The target was a toxin-antitoxin system antitoxin component of the Xre family.

Target sequence: MTNTKLLREKIEASGLKLAYIASQLWISPKALTMKIENQTQFKAAEIKRLSEILGIETAEEREQIFLS

Starting nanobody, numbered sequentially along the chain: QVQLQESGGGLVQAGGSLRLSCAASGGTFSLYTYAWFRQAPGKAREFAAGILSLIGSTDYEDSVKGRFTISRDNAKNTMYLQMNSLKPEDTAVYYCAAVSGAYGNLGSPNVPYKYWGKGTQVTVSS

Modelled complex:
């Protein structure tokens, strides 16, 4: 389960557009929104790449956001 | 843990040029945001220029636009600041800074720059 609140806070703090993030994950902005809202799940590769983009460095923080 | 080391500072006459280097070790250089900050005597430290190493996009403080150019060499884990047309107002200690991740505005106070070098003095005489 993705913590939608924490993930949206991270995205807002970065100042990055959702369309940019979606392009870096090789998905549409609509697909990204569905994953953020727990309508679909992030793939493992997407979690890794999103963590790199958002500076989520530790396993503890990654678990808090993506395995809540 | 990222360690940062600045070099290239010195004394230069107004109108002159200097090139600063920031060598980074630790972490994956290409996944970090890097910036140069400067602190003039009696003033707060301020953002001068930043680069997102992943794609090479850059941001500059208005007072240095057109005179300063930030760049990086991912193979050497090094960021550079080329400073041209230097003015006495550019006199400051210049600090290299870094943070993991990407940001849309590299000079924003919301960017949590975590790693800092010790600084290098740049003095521009009239």
């Amino acid at each position: 389960m993705t913590n939608t609140k924490l993930l949206r806070e991270k995205i807002e703090a970065s100042g990055l557009k959702l369309a940019y993030i979606a392009s870096q994950l090789w998905i549409s902005p609509k697909a990204l929104t569905m994953k953020i809202e727990n309508q679909t799940q992030f793939k493992a590769a997407e979690i890794k790449r999103l963590s790199e983009i958002l500076g989520i460095e530790t396993a503890e923080e990654r678990e808090q956001i993506f395995l809540s | 843990q990222v360690q940062l080391q600045e070099s290239g500072g010195g004394l230069v006459q107004a109108g002159g040029s200097l090139r600063l280097s920031c060598a980074a070790s630790g972490g994956t250089f290409s996944l970090y945001t890097y910036a140069w900050f400067r602190q003039a005597p009696g003033k707060a430290r301020e953002f001068a220029a930043g680069i997102l190493s992943l794609i090479g996009s850059t941001d500059y403080e208005d007072s240095v636009k057109g005179r300063f150019t930030i760049s990086r060499d991912n193979a050497k884990n090094t960021m550079y600041l080329q400073m041209n047309s230097l003015k006495p107002e550019d006199t400051a200690v210049y600090y290299c800074a870094a943070v993991s991740g990407a940001y849309g505005n590299l000079g924003s106070p919301n960017v949590p720059y975590k790693y800092w070098g010790k600084g290098t003095q740049v003095t521009v005489s009239s």

All structures and binding effects described here were predicted by computation, and none was measured.

The first mutant combined two binder swaps, L54K in CDR2 and Y103E in CDR3. The leucine had rested against target R49 and the tyrosine against target S14. It ranked lower in predicted binding, so the starting design remained the current lead. No reliable complex emerged. Lysine may have been repelled by R49, or glutamate may have replaced a useful ring, but the two effects could not be separated.

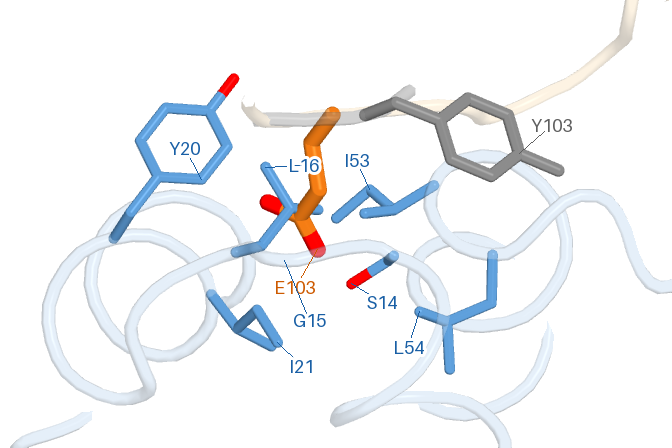
Y103E overlaid on the earlier pose near target S14, L16 and I53, with the old side chain gray, the new one orange and target residues blue. In every panel, a dashed line is a polar contact in that particular model; some don't hold up in repeat predictions, and the text doesn't count them.

Y34M replaced a CDR1 tyrosine that had no consistent contact with the target. Predicted affinity was higher, and the mutant became the current lead. Methionine made no lasting contact either, so the interface did not explain the gain.

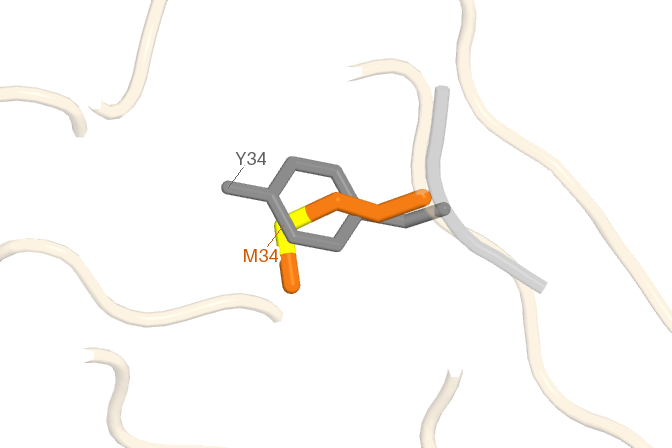
Y34M, with no target residue near enough to draw.

Next came L54I with A102I. Binder L54 now only grazed target R49, E52 and I53, while A102 in CDR3 formed a backbone hydrogen bond with I53. The modelled interaction got weaker, and both swaps were dropped. I54 lay against target E52, I102 kept the hydrogen bond and pressed on L16 and I53, and binder S100 met G55. Despite this added packing, one or both branched side chains may have fitted awkwardly.

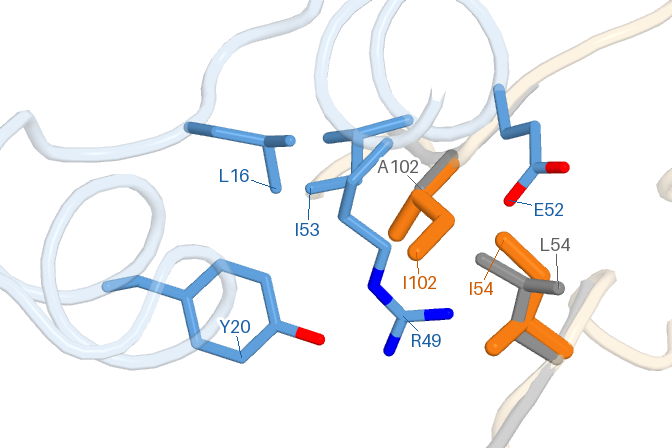
A102I and L54I beside target L16, E52 and I53.

S53T and L54M altered adjacent CDR2 positions: a serine without persistent target contact, and the same loosely engaged leucine. The pair brought a predicted gain and was carried forward. The binder shifted its pose, and although T53 still had no regular partner, M54 settled against target Y20 and I53. Binder I55 reached target L16, A102 met S14, and G104 added a backbone hydrogen bond to A13. In exchange, the binder lost the Y32 hydrogen bond to E57 and the packing of S100 on E57 and Y103 on S14. Better coverage of the target's hydrophobic side chains plausibly outweighed these losses.

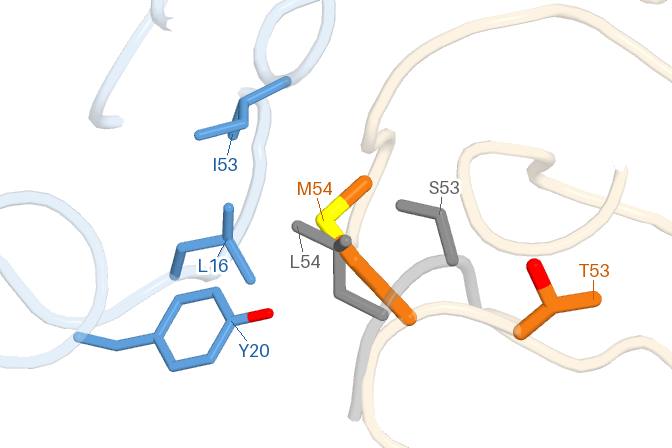
L54M and S53T near target L16, Y20 and I53, with the old binder overlaid on the new pose.

In the shifted pose, binder Y103 skimmed target K10, A13, S14, L54 and G55. Swapping it alone, as Y103L, was predicted to diminish binding, and the tyrosine stayed. Leucine brushed only A13 and S14, suggesting that the long aromatic side chain had been useful for its spread of light contacts.

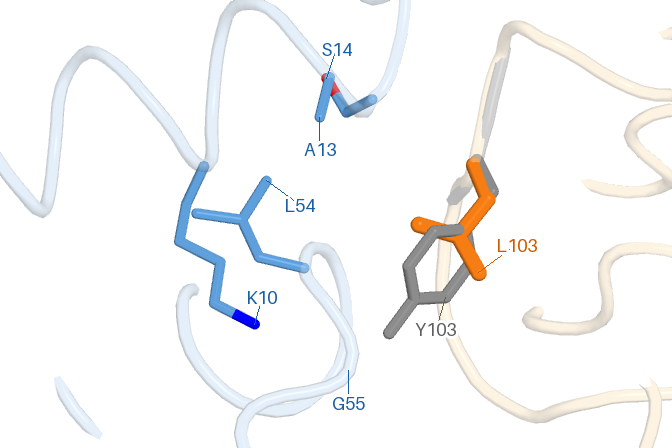
Y103L with target K10, A13, S14, L54 and G55.

A102I was then tested by itself. The alanine now sat against target S14 and L16 while keeping its backbone bond to I53. The predicted loss was large, and the swap was discarded. No dependable pose was found. Isoleucine had been accommodated in the earlier orientation, albeit in a lower-ranking mutant, so the shift may have left less room at this position.

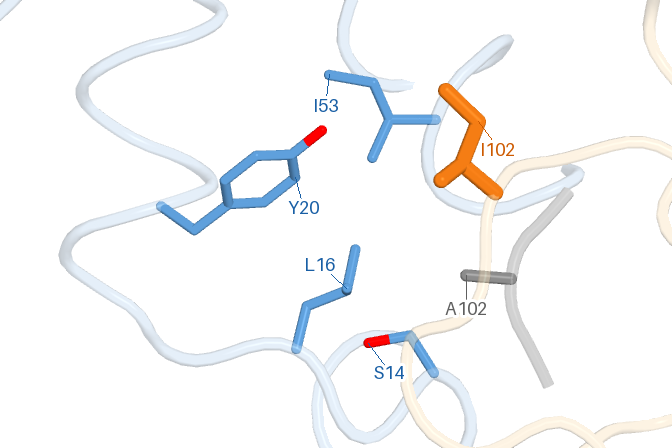
A102I among target S14, L16, Y20 and I53.

L31H exchanged a CDR1 leucine that lightly touched target R49, E52 and I53. This mutant ranked lower in predicted affinity and was set aside. Histidine made firmer contact with E52 and I53, and binder S100 hydrogen-bonded to E57, so the contacts offered no clear explanation. Placing a polar ring against the nonpolar I53 may have carried a cost.

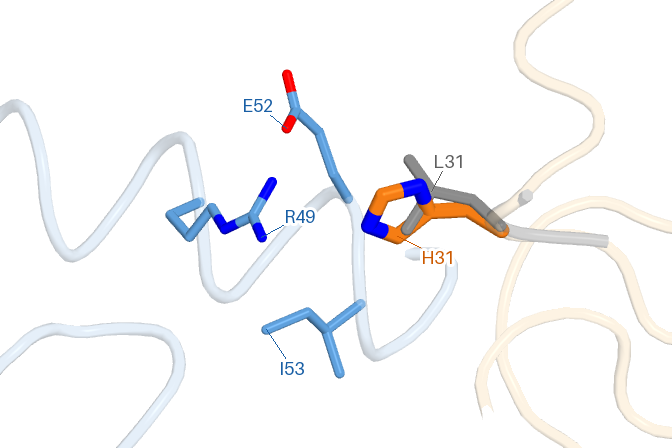
L31H next to target R49, E52 and I53.

Y103F and G104Y were introduced together in CDR3. Y103 had its light contacts around target S14, and G104 formed backbone hydrogen bonds with A13 and S14. Modelled binding weakened, leaving the current lead unchanged. F103 grazed target A13, S14 and L54 but no longer K10 or G55. Y104 leaned on G15 and kept the bond to A13, but lost the one to S14. Glycine may permit a backbone shape that larger residues adopt less easily, although removal of the Y103 hydroxyl could also have contributed.

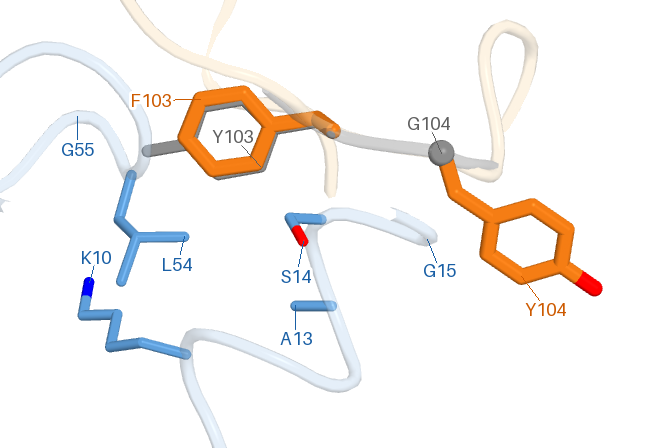
G104Y and Y103F near target A13, S14 and G15.

Binder Y32 in CDR1 had lacked a stable target partner since the pose shifted, and Y32F removed its hydroxyl. The swap was predicted to boost binding and joined the current lead. Phenylalanine showed no consistent contact either. One possible reason for the gain was that a hydroxyl no longer bonded to target E57 had become a liability near the interface.

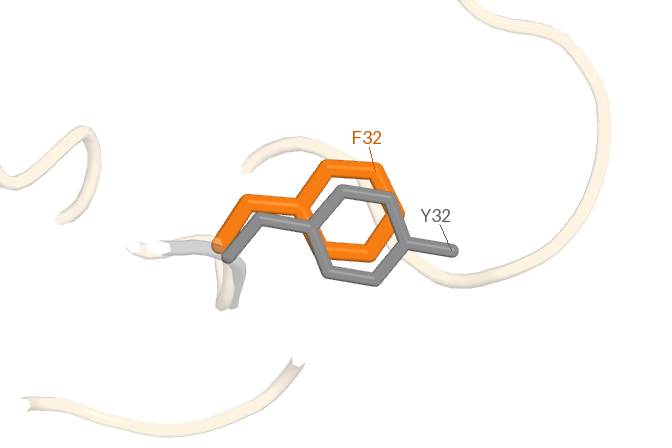
Y32F, without any target residue close enough to show.

L52T put a smaller, polar residue in place of a CDR2 leucine that just reached target S14 and L16. Predicted affinity was much lower, and leucine was retained. Threonine had no sustained target contact, and the binder lost the packing of L31 on I53, M54 on Y20 and I55 on L16. S100 regained its contacts with E57 and Y103 its packing on S14, as in the starting design. L52 therefore seemed to support the hydrophobic interface despite touching little of the target itself.

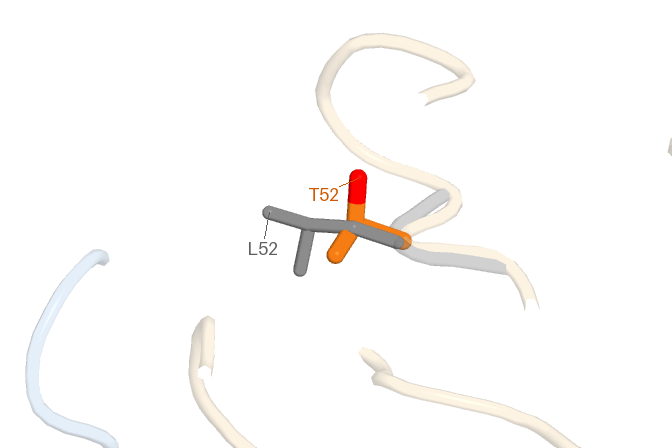
L52T with the old binder overlaid on the new pose and no target residue in drawing range.

At CDR3 position 100, a serine made glancing contact with target G55 and E57. The S100Y mutant ranked far lower in predicted binding and was not kept. It could not be placed on the target with confidence. A broad, rigid ring may have been hard to fit there, and it offered no charge to complement E57.

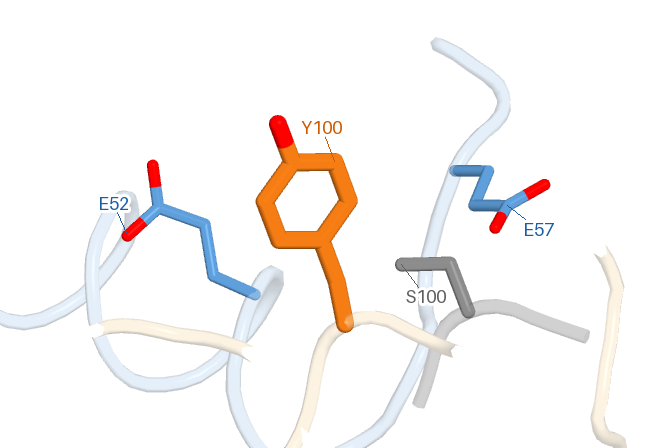
S100Y beside target E52 and E57.

M54L restored the original leucine where binder M54 lay against target Y20 and I53, while leaving T53 in place. A predicted loss followed, so methionine remained. Leucine held on to Y20 but not I53. This isolated a contribution from M54, whose longer, unbranched side chain was probably better able to span the two target residues.

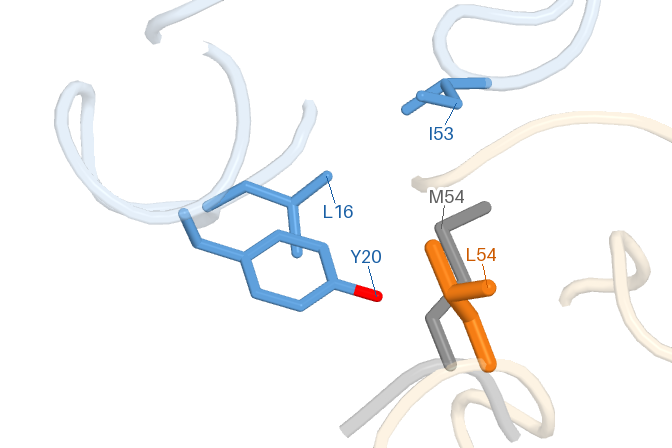
M54L near target L16, Y20 and I53.

S100H was paired with A102N. The serine bordered target G55 and E57, and the alanine contacted S14 and L16 and bonded to the I53 backbone. The modelled interaction got much weaker, and neither swap was adopted. The mutant had no trustworthy pose. Either swap could have been responsible, since one again put a ring at position 100 and the other put a larger, polar group beside the hydrophobic L16.

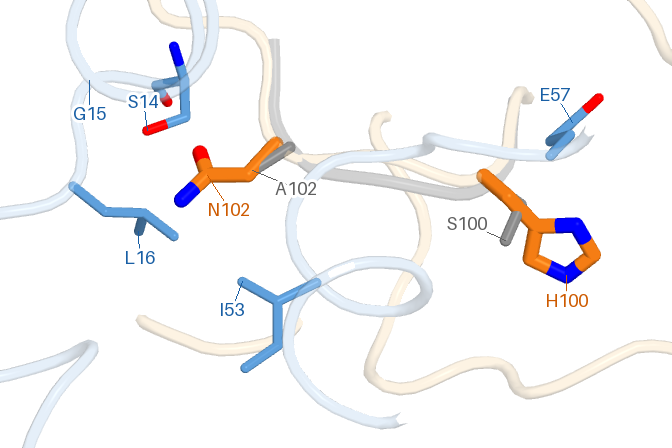
A102N and S100H overlaid on the earlier pose, with target S14, L16, I53 and E57.

Another mutant joined F29D, at a CDR1 phenylalanine with no regular target contact, to S100R, at the serine skirting target G55 and E57. Predicted affinity rose, making this the current lead. R100 lay along E57 and formed a salt bridge with it, while D29 stayed out of steady contact. Binder S30 gained packing with target E52, F32 with I53 and M54 with Q24, although L31 lost its hold on I53. A flexible, positive side chain meeting a glutamate was the most evident explanation, but neither swap was tested alone.

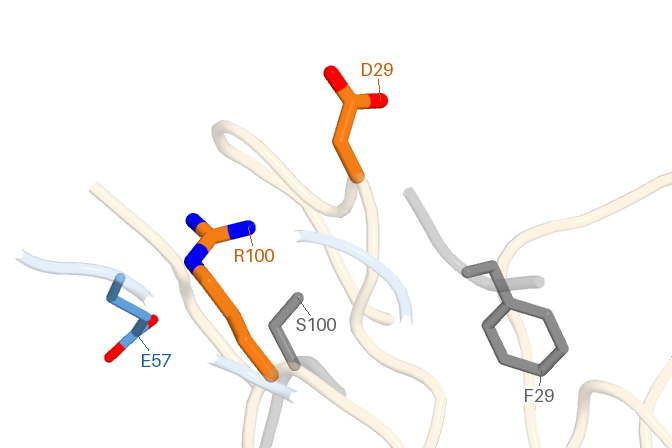
S100R and F29D, shown with target E57.

N110G removed the side chain of a CDR3 asparagine that did not consistently reach the target. Predicted binding was essentially unchanged, and the current lead kept its asparagine. Glycine gained no contact, consistent with a position outside the interface.

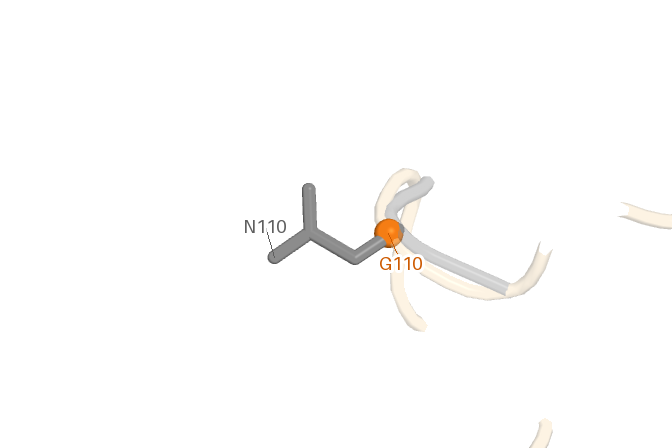
N110G, with no target residue nearby to draw.

Binder G101 in CDR3 ran lightly along target E52, I53, L54 and G55. Swapping it as G101N was predicted to diminish binding sharply, and glycine was kept. The prediction gave no convincing complex. A side chain here may have crowded the target and disturbed the neighboring backbone bond between binder A102 and target I53.

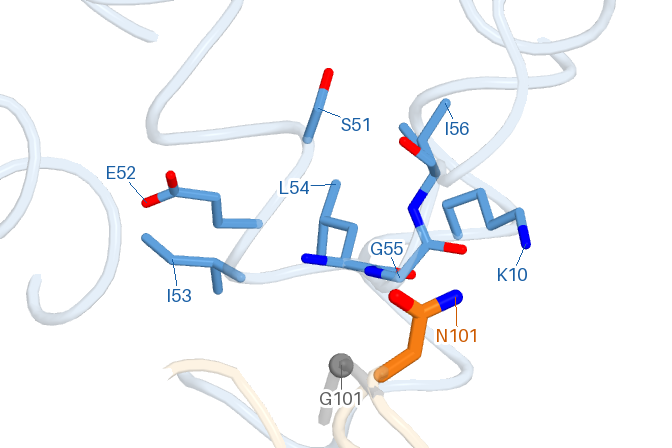
G101N overlaid on the earlier pose beside target E52, I53, L54 and G55.

G101S placed a smaller side chain at the same glycine, alongside target E52 to G55. It too produced a large predicted loss and was rejected. Again no reliable pose formed. That even serine was poorly tolerated suggested a need for glycine itself, for either its minimal size or its backbone freedom.

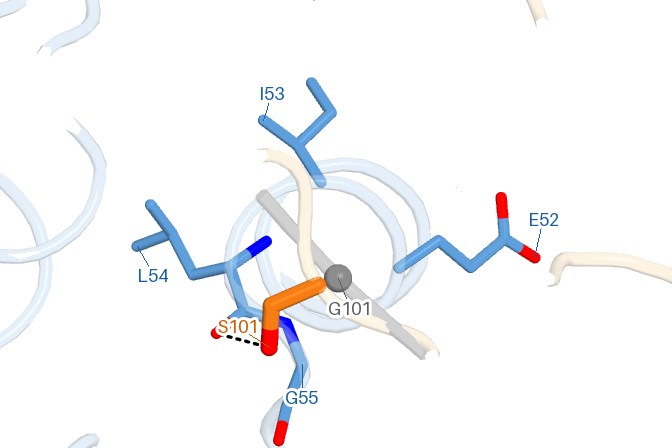
G101S facing target E52, I53, L54 and G55.

The best design overall carried F29D, Y32F, Y34M, S53T, L54M and S100R. It ranked far higher in predicted binding than the starting nanobody, and its interface was modelled with confidence.

Final sequence: QVQLQESGGGLVQAGGSLRLSCAASGGTDSLFTMAWFRQAPGKAREFAAGILTMIGSTDYEDSVKGRFTISRDNAKNTMYLQMNSLKPEDTAVYYCAAVRGAYGNLGSPNVPYKYWGKGTQVTVSS

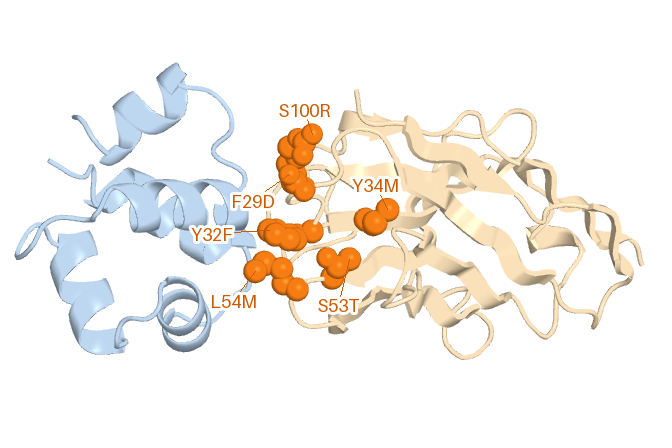
The whole final complex, with the target pale blue, the binder pale orange and side chains that differ from the start as orange spheres.

Against this target, the predictions favored a binder that covered the hydrophobic L16, Y20 and I53 while hydrogen-bonding to the nearby backbone. In CDR2, a flexible methionine at 54 contacted target Y20, Q24 and I53 and bonded to Y20 through its backbone, I55 covered L16 and Y20, and leucine at 52 appeared to support both. In CDR1, F32 met target I53 and S30 met E52, while leucine was preferred to histidine at 31. M34 also helped, for reasons the contacts did not reveal.

In CDR3, the predictions favored a long, positive residue at 100 to pair with target E57, followed by glycine at 101, alanine at 102, tyrosine at 103 and glycine at 104. A102 and G104 supplied the backbone bonds to target I53, A13 and S14. They argued most strongly against a side chain at binder position 101, extra bulk at 102, a ring at 100 and a small polar residue at 52. More contact did not by itself raise predicted affinity, and small residues were favored where the two backbones met.